# Designing a minibinder for an acyl-CoA thioesterase

The target is an acyl-CoA thioesterase from Alphaproteobacteria.

Target sequence: MDTRPNGGHDDERITIMPASHTRVAFRFFHLFRVRYSEIDGQQVVYNAHYLTYFDTAIFEYYRAIGYDQFRESRELQEDWHVVRALVEYKAPMAYDLEFEVGVRVARMGNSSITYALAIFPKGSDILLATGEVVQVYTDQKTHKAIPMPERVRALYLAYEPPRPA

Starting binder: GWHVVPRLRRDAAGNLVSAEVFTLNSSEVSARVLEELRRVAAKPDEELTPAEKDFLDALRQAPDPDEIEAAARRAQ

A model of the two together, with the target as the first chain:
Amino acid sequence: MDTRPNGGHDDERITIMPASHTRVAFRFFHLFRVRYSEIDGQQVVYNAHYLTYFDTAIFEYYRAIGYDQFRESRELQEDWHVVRALVEYKAPMAYDLEFEVGVRVARMGNSSITYALAIFPKGSDILLATGEVVQVYTDQKTHKAIPMPERVRALYLAYEPPRPA
Amino acid sequence: GWHVVPRLRRDAAGNLVSAEVFTLNSSEVSARVLEELRRVAAKPDEELTPAEKDFLDALRQAPDPDEIEAAARRAQ
């Protein structure tokens, strides 16, 4: 039985693979290398930098799907705003490690996108960290959530088709 | 304006195992929601009431502000 009688509001959003953080769950990756300035006195990446890695990878994800964030912000005064970011630390990252951040859409709402993220060493399936970032499409003048335009939604949908089981 | 509320979790050895950061604009949520979030975010998981857990879950799903306000009221 349908557990969500009014599910048309929330449950008709794209749910591609909300729980998986294995490498095969991701199509998009951005390559990084740990820089000296990012390590702490224990010679591992300081925790705060993981959120910056996620933000950078999401911005590169915009480029991959054809979303021109700068033009949209400038011309429409509308932009994605991060309202929640989560990092789960699984293993430390040392100086000079090459790593990849995978980015995929886990959920898409009327005004929101939930990204799932994962960090792997280059060429390895070992999970170093996971993340979740929630962004809300926002009118910059009012700072209020507004529906994302269908044009913007289409960019995500064209890139994130359901994966075969 | 924008308000940033962190919620950090550590294991028994003191290692940071997760960092969760909520960012809310006071034009979208009441001062009461911000106060409740700061209070709840400071509590360890085992001290959260069911209503407080529901409040955090509501924030995690990027809901509309009315849903967030209702969840905060229930958590009080």

Every structure and binding outcome here is computed rather than measured.

## Design 1

With V17->L, is the binder predicted to become less sticky toward the target?

Result: No, about equally sticky. Either residue, on the binder's second strand, forms a backbone hydrogen bond with target Y89, so the side chain probably matters little. The starting binder remains the running best.

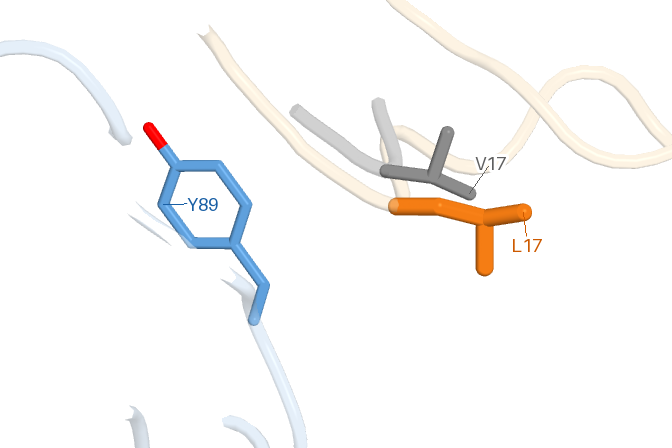
V17->L beside target Y89, with the old side chain gray, the new one orange and target residues blue. Here and below, any dashes link polar atoms that lie close in one sampled model; the text follows the consensus of the predictions, so the two can differ.

## Design 2

If we swap in A19->T, does the binder hold on any differently?

Result: Yes, it is predicted to hold on better. Threonine keeps this strand position's backbone pairing with target V87 and contact with target Y89, and adds a hydrogen bond to Y89. Its hydroxyl may explain the gain, though binder D64 also gains a hydrogen bond to target H9. This becomes the running best.

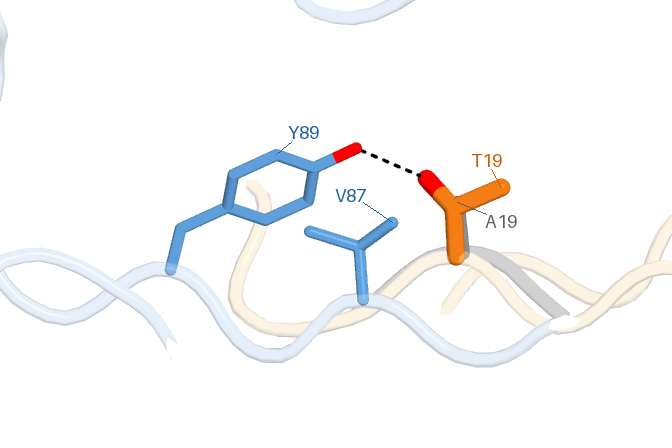
A19->T beside target V87 and Y89.

## Design 3

What does S18->M + T23->M do to binding?

Result: It greatly weakens predicted binding, and neither replacement stays. Binder position 18 leaves target E88 and only grazes N47, A48 and Y89. Binder M23 keeps its pairing with target V83 and adds contact with V82, but the pose shifts and hydrogen bonds elsewhere disappear. Either methionine could be responsible.

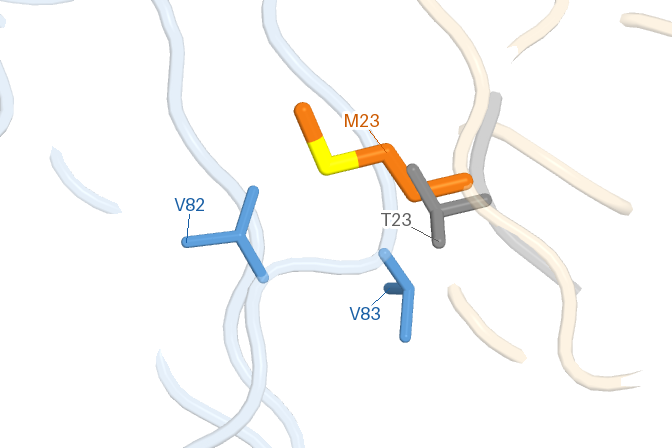
T23->M beside target V82 and V83.

## Design 4

Does E20->R + F22->N damage binding?

Result: It does; predicted binding suffers badly, and both are dropped. Binder E20 loses the negative charge behind its salt bridge to target R84, and F22 the ring that rests on that arginine. No reliable pose emerges, so charge repulsion and lost packing are only plausible causes.

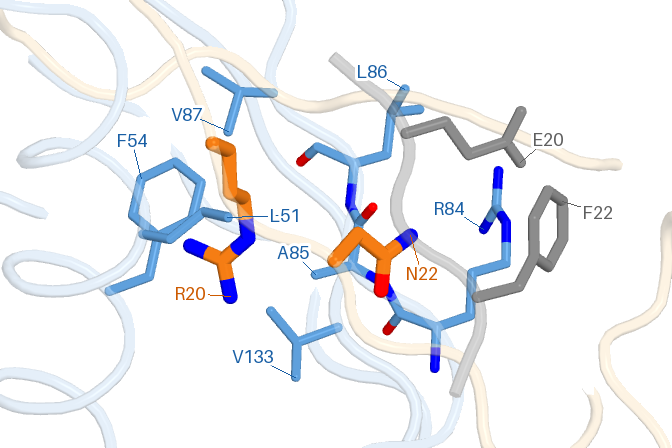
E20->R + F22->N laid onto the earlier pose, near target R84, A85 and L86.

## Design 5

True or false: with F22->L + N25->F, predicted binding falls below the running best?

Result: True, and neither is kept. Binder positions 22 and 25 still touch target R84 and H143, respectively. However, binder E20 moves its packing from target L86 to R84, and binder E28 and D64 lose hydrogen bonds. Leucine may cover the arginine less well than a ring, but its effect is not isolated.

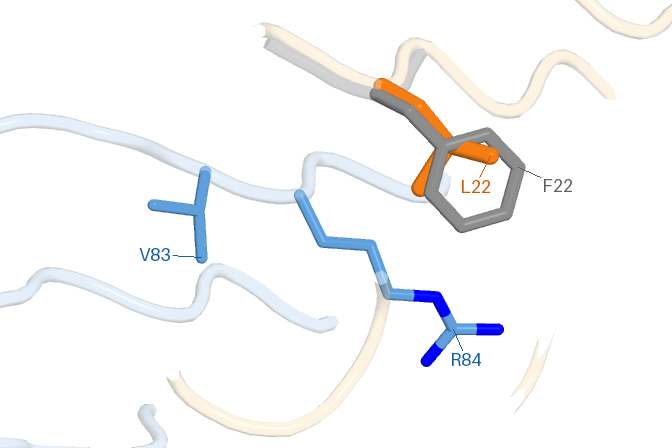
F22->L beside target V83 and R84.

## Design 6

Does L16->T + E20->I make the binder less sticky?

Result: Yes, far less sticky in the prediction, so both are discarded. Binder loop position 16 lets go of target N47 and Y89. Binder I20 lies against target L86 and E88 but cannot form the R84 salt bridge. The binder sits differently, perhaps because these contacts help position its strand.

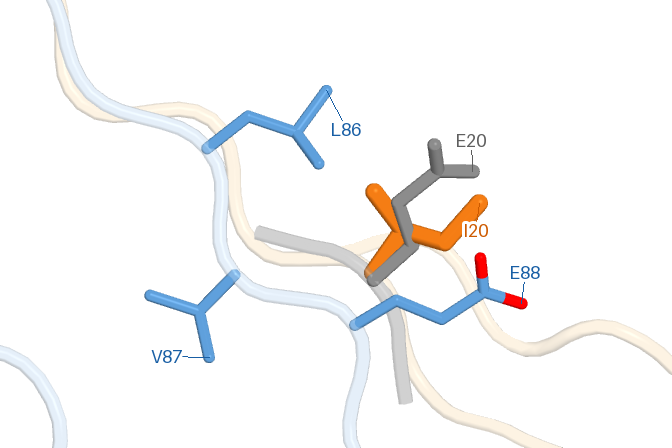
E20->I near target L86, V87 and E88, with the old binder laid onto the new pose.

## Design 7

With E28->T + A62->Q swapped in, does the binder's hold change?

Result: Not really; the modelled hold is similar, and the running best stands. Binder position 28 loses its hydrogen bond to target A145 and most contact with K144, while position 62 loses its faint contacts. Binder Q61 and D64 also lose hydrogen bonds, suggesting that these links are dispensable here.

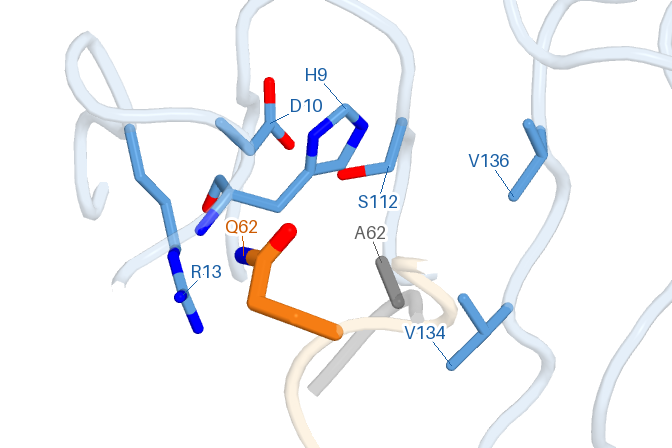
A62->Q near target D10, R13, S112 and V134.

## Design 8

What does T19->I + P63->E do to binding?

Result: Nothing notable; predicted binding holds steady, and neither is adopted. Binder I19 keeps the backbone pairing but loses the hydrogen bond to target Y89. Binder position 63, previously free, now hydrogen-bonds to target N110, S111 and S112, while binder Q61 and D64 lose their bonds. Gains and losses may cancel.

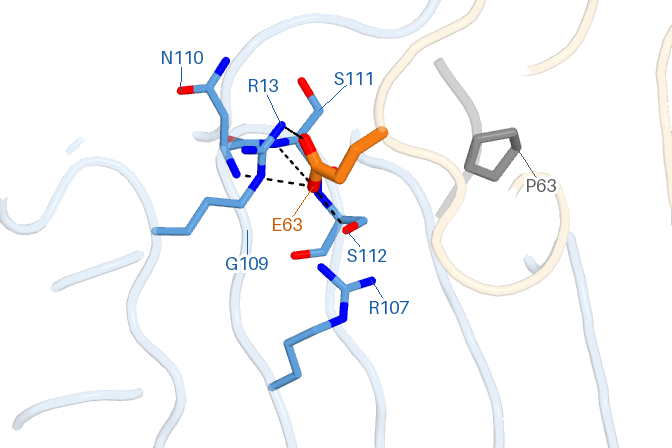
P63->E near target G109 through S112, with the old binder laid onto the new pose.

## Design 9

Would you judge R60->W harmful to binding?

Result: It is; predicted binding suffers, so R60 stays. On the binder's second helix, tryptophan removes a positive charge near target R84 and contacts both R84 and E132. Yet binder E20 loses its salt bridge to R84, which may outweigh any relief from repulsion.

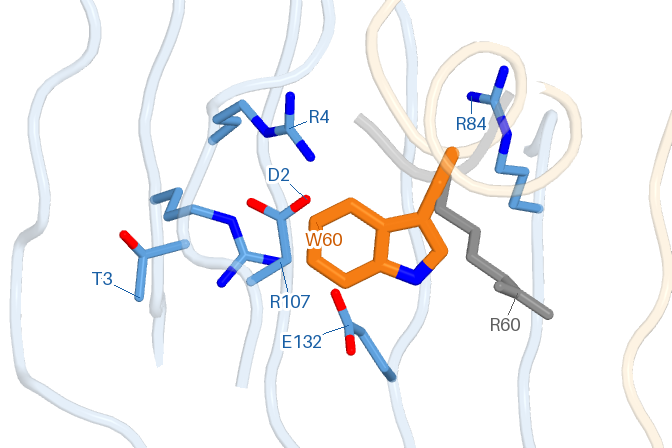
R60->W near target R84 and E132.

## Design 10

True or false: L16->Y + A62->M is predicted to bind less well than the running best?

Result: True, far less well, and both are set aside. Beforehand, binder L16 nestles against target N47 and Y89, and A62 skims the target. The variant cannot be placed reliably, so its contacts offer no explanation.

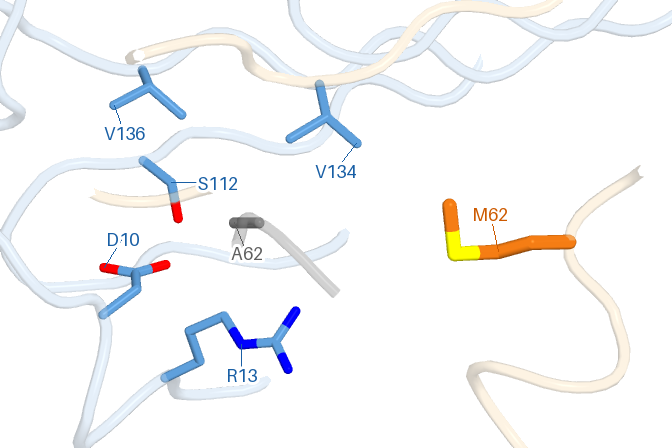
A62->M laid onto the earlier pose, near target D10, R13 and V134.

## Design 11

With T23->Y + D64->S, does the binder become less sticky?

Result: No, it is predicted to be stickier, and becomes the running best. Binder Y23 keeps the backbone pairing with target V83 and extends its packing to V82 and R84. Binder position 64 gives up its hydrogen bond to target H9 and just brushes G7. The broad aromatic ring is a plausible contributor, though the two replacements are not tested separately.

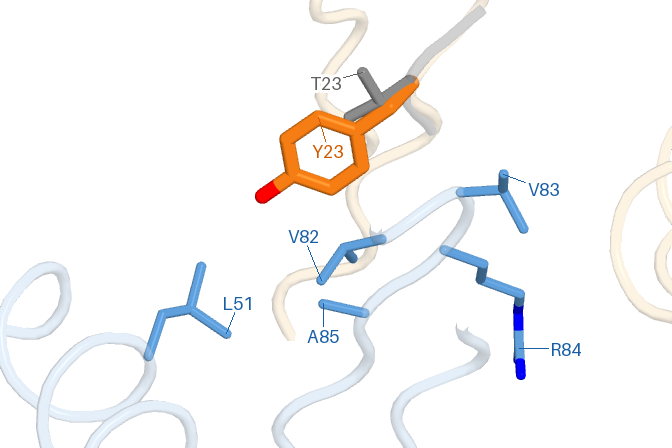
T23->Y beside target V82, V83 and R84.

## Design 12

If we introduce P63->R, does the binder grip any differently?

Result: Not really; the predicted grip is much the same, so the running best is unchanged. Where proline has no lasting contact, arginine only grazes target H9 and R13. Binder Q61 loses its hydrogen bond to target R13 at little apparent cost.

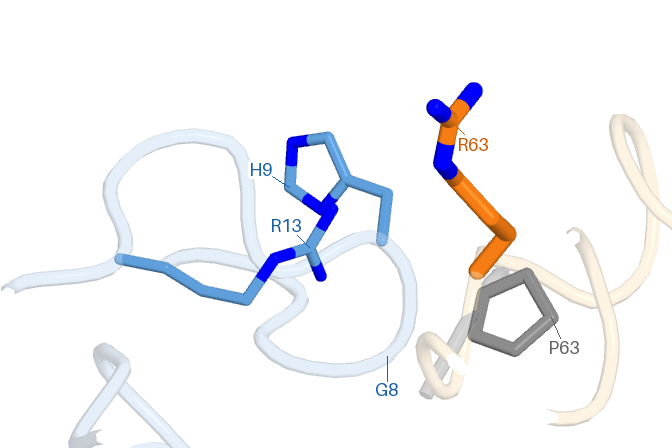
P63->R near target G8, H9 and R13.

## Design 13

How does W2->V + T19->I affect binding?

Result: It sharply weakens predicted binding, and neither goes forward. On the binder's first strand, valine loses tryptophan's contact with target H81. Binder I19 again lacks the hydrogen bond to target Y89, and the pose changes. Design 8 tolerates I19, which points toward the loss of W2, although E63 may compensate there.

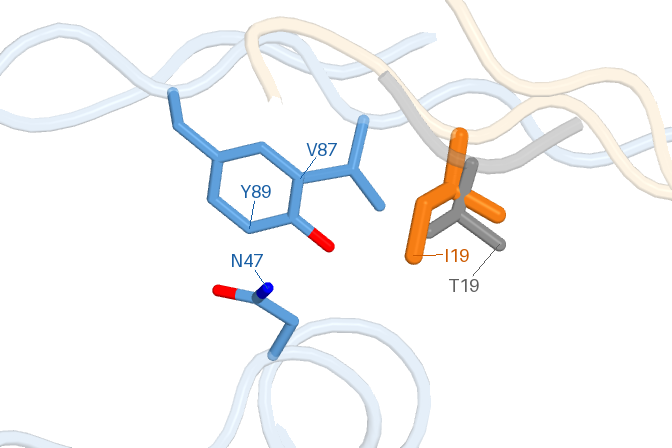
T19->I beside target N47, V87 and Y89.

## Design 14

Does S27->G damage binding?

Result: It doesn't; computed binding is stable. Neither residue in this binder loop makes sustained contact with the target, which probably explains the indifference. The running best keeps S27.

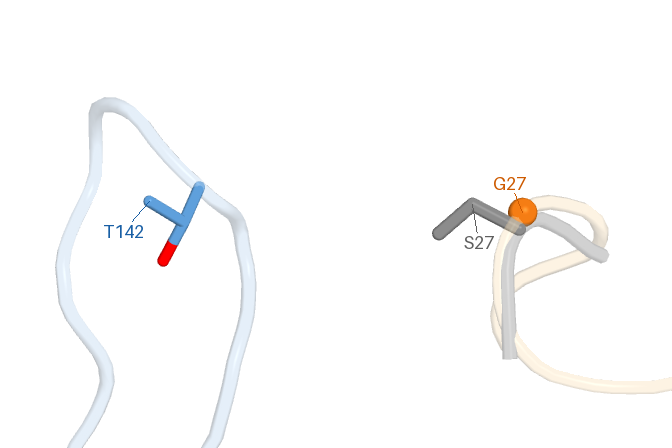
S27->G near target T142.

## Design 15

True or false: with A62->L + P63->R, the binder falls short of the running best?

Result: False; it is predicted to bind better, and both are carried forward. Where alanine only skims the surface, binder L62 settles against target D10, R13 and V134, and its backbone hydrogen-bonds to H9 and D10. Binder S64 gains a backbone hydrogen bond to target H9, which binder R63 merely brushes. Since P63->R alone changes little, leucine's larger nonpolar side chain probably drives the gain, though the two may cooperate.

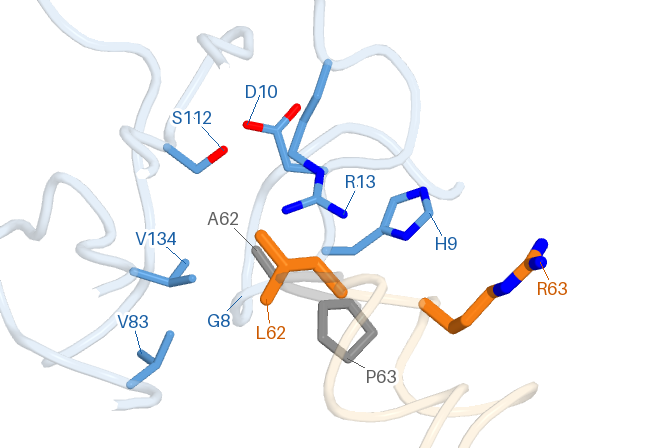
A62->L + P63->R near target H9, D10, R13 and V134.

## Design 16

Does E20->D + L62->H leave the binder less sticky?

Result: Yes, predicted stickiness falls steeply, and both are dropped. No dependable pose is found. The shorter aspartate may miss binder E20's salt bridge to target R84, and polar histidine may fit poorly in leucine's place against target V134.

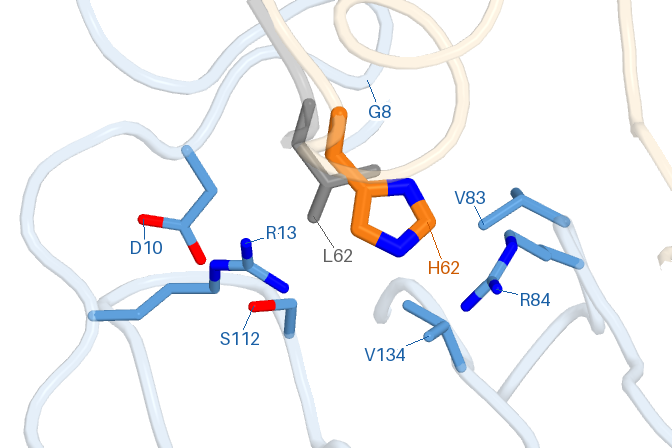
L62->H laid onto the earlier pose, near target D10, R13 and V134.

## What does this target want from a binder?

Design 15 is the overall best, with far better predicted binding than the start. It carries A19->T + T23->Y + A62->L + P63->R + D64->S.

Final binder: GWHVVPRLRRDAAGNLVSTEVFYLNSSEVSARVLEELRRVAAKPDEELTPAEKDFLDALRQLRSPDEIEAAARRAQ

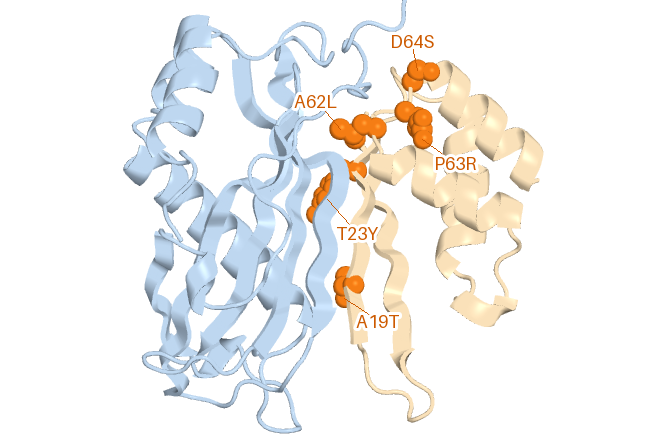
The final complex, with the target pale blue, the binder pale orange and side chains that differ from the start as orange spheres.

The predictions favor a binder strand whose positions 17, 19, 21 and 23 pair through the backbone with target Y89, V87, A85 and V83. Along it, they favor a small hydroxyl side chain at 19 for target Y89, glutamate at 20 for target R84, and aromatic rings at 22 and 23 against that same arginine. Around it, they favor tryptophan at 2 for target H81, leucine at 16 for target N47 and Y89, and leucine at 62 for target D10, R13 and V134. Most of these preferences are inferred from paired replacements.

Above all, the predictions argue against disturbing binder E20: every design that replaces it or breaks its salt bridge fares worse, though always alongside another change. Replacing binder W2, L16 or S18 also looks risky, while the tested side chains at 17, 27, 28 and 63 appear to make little difference.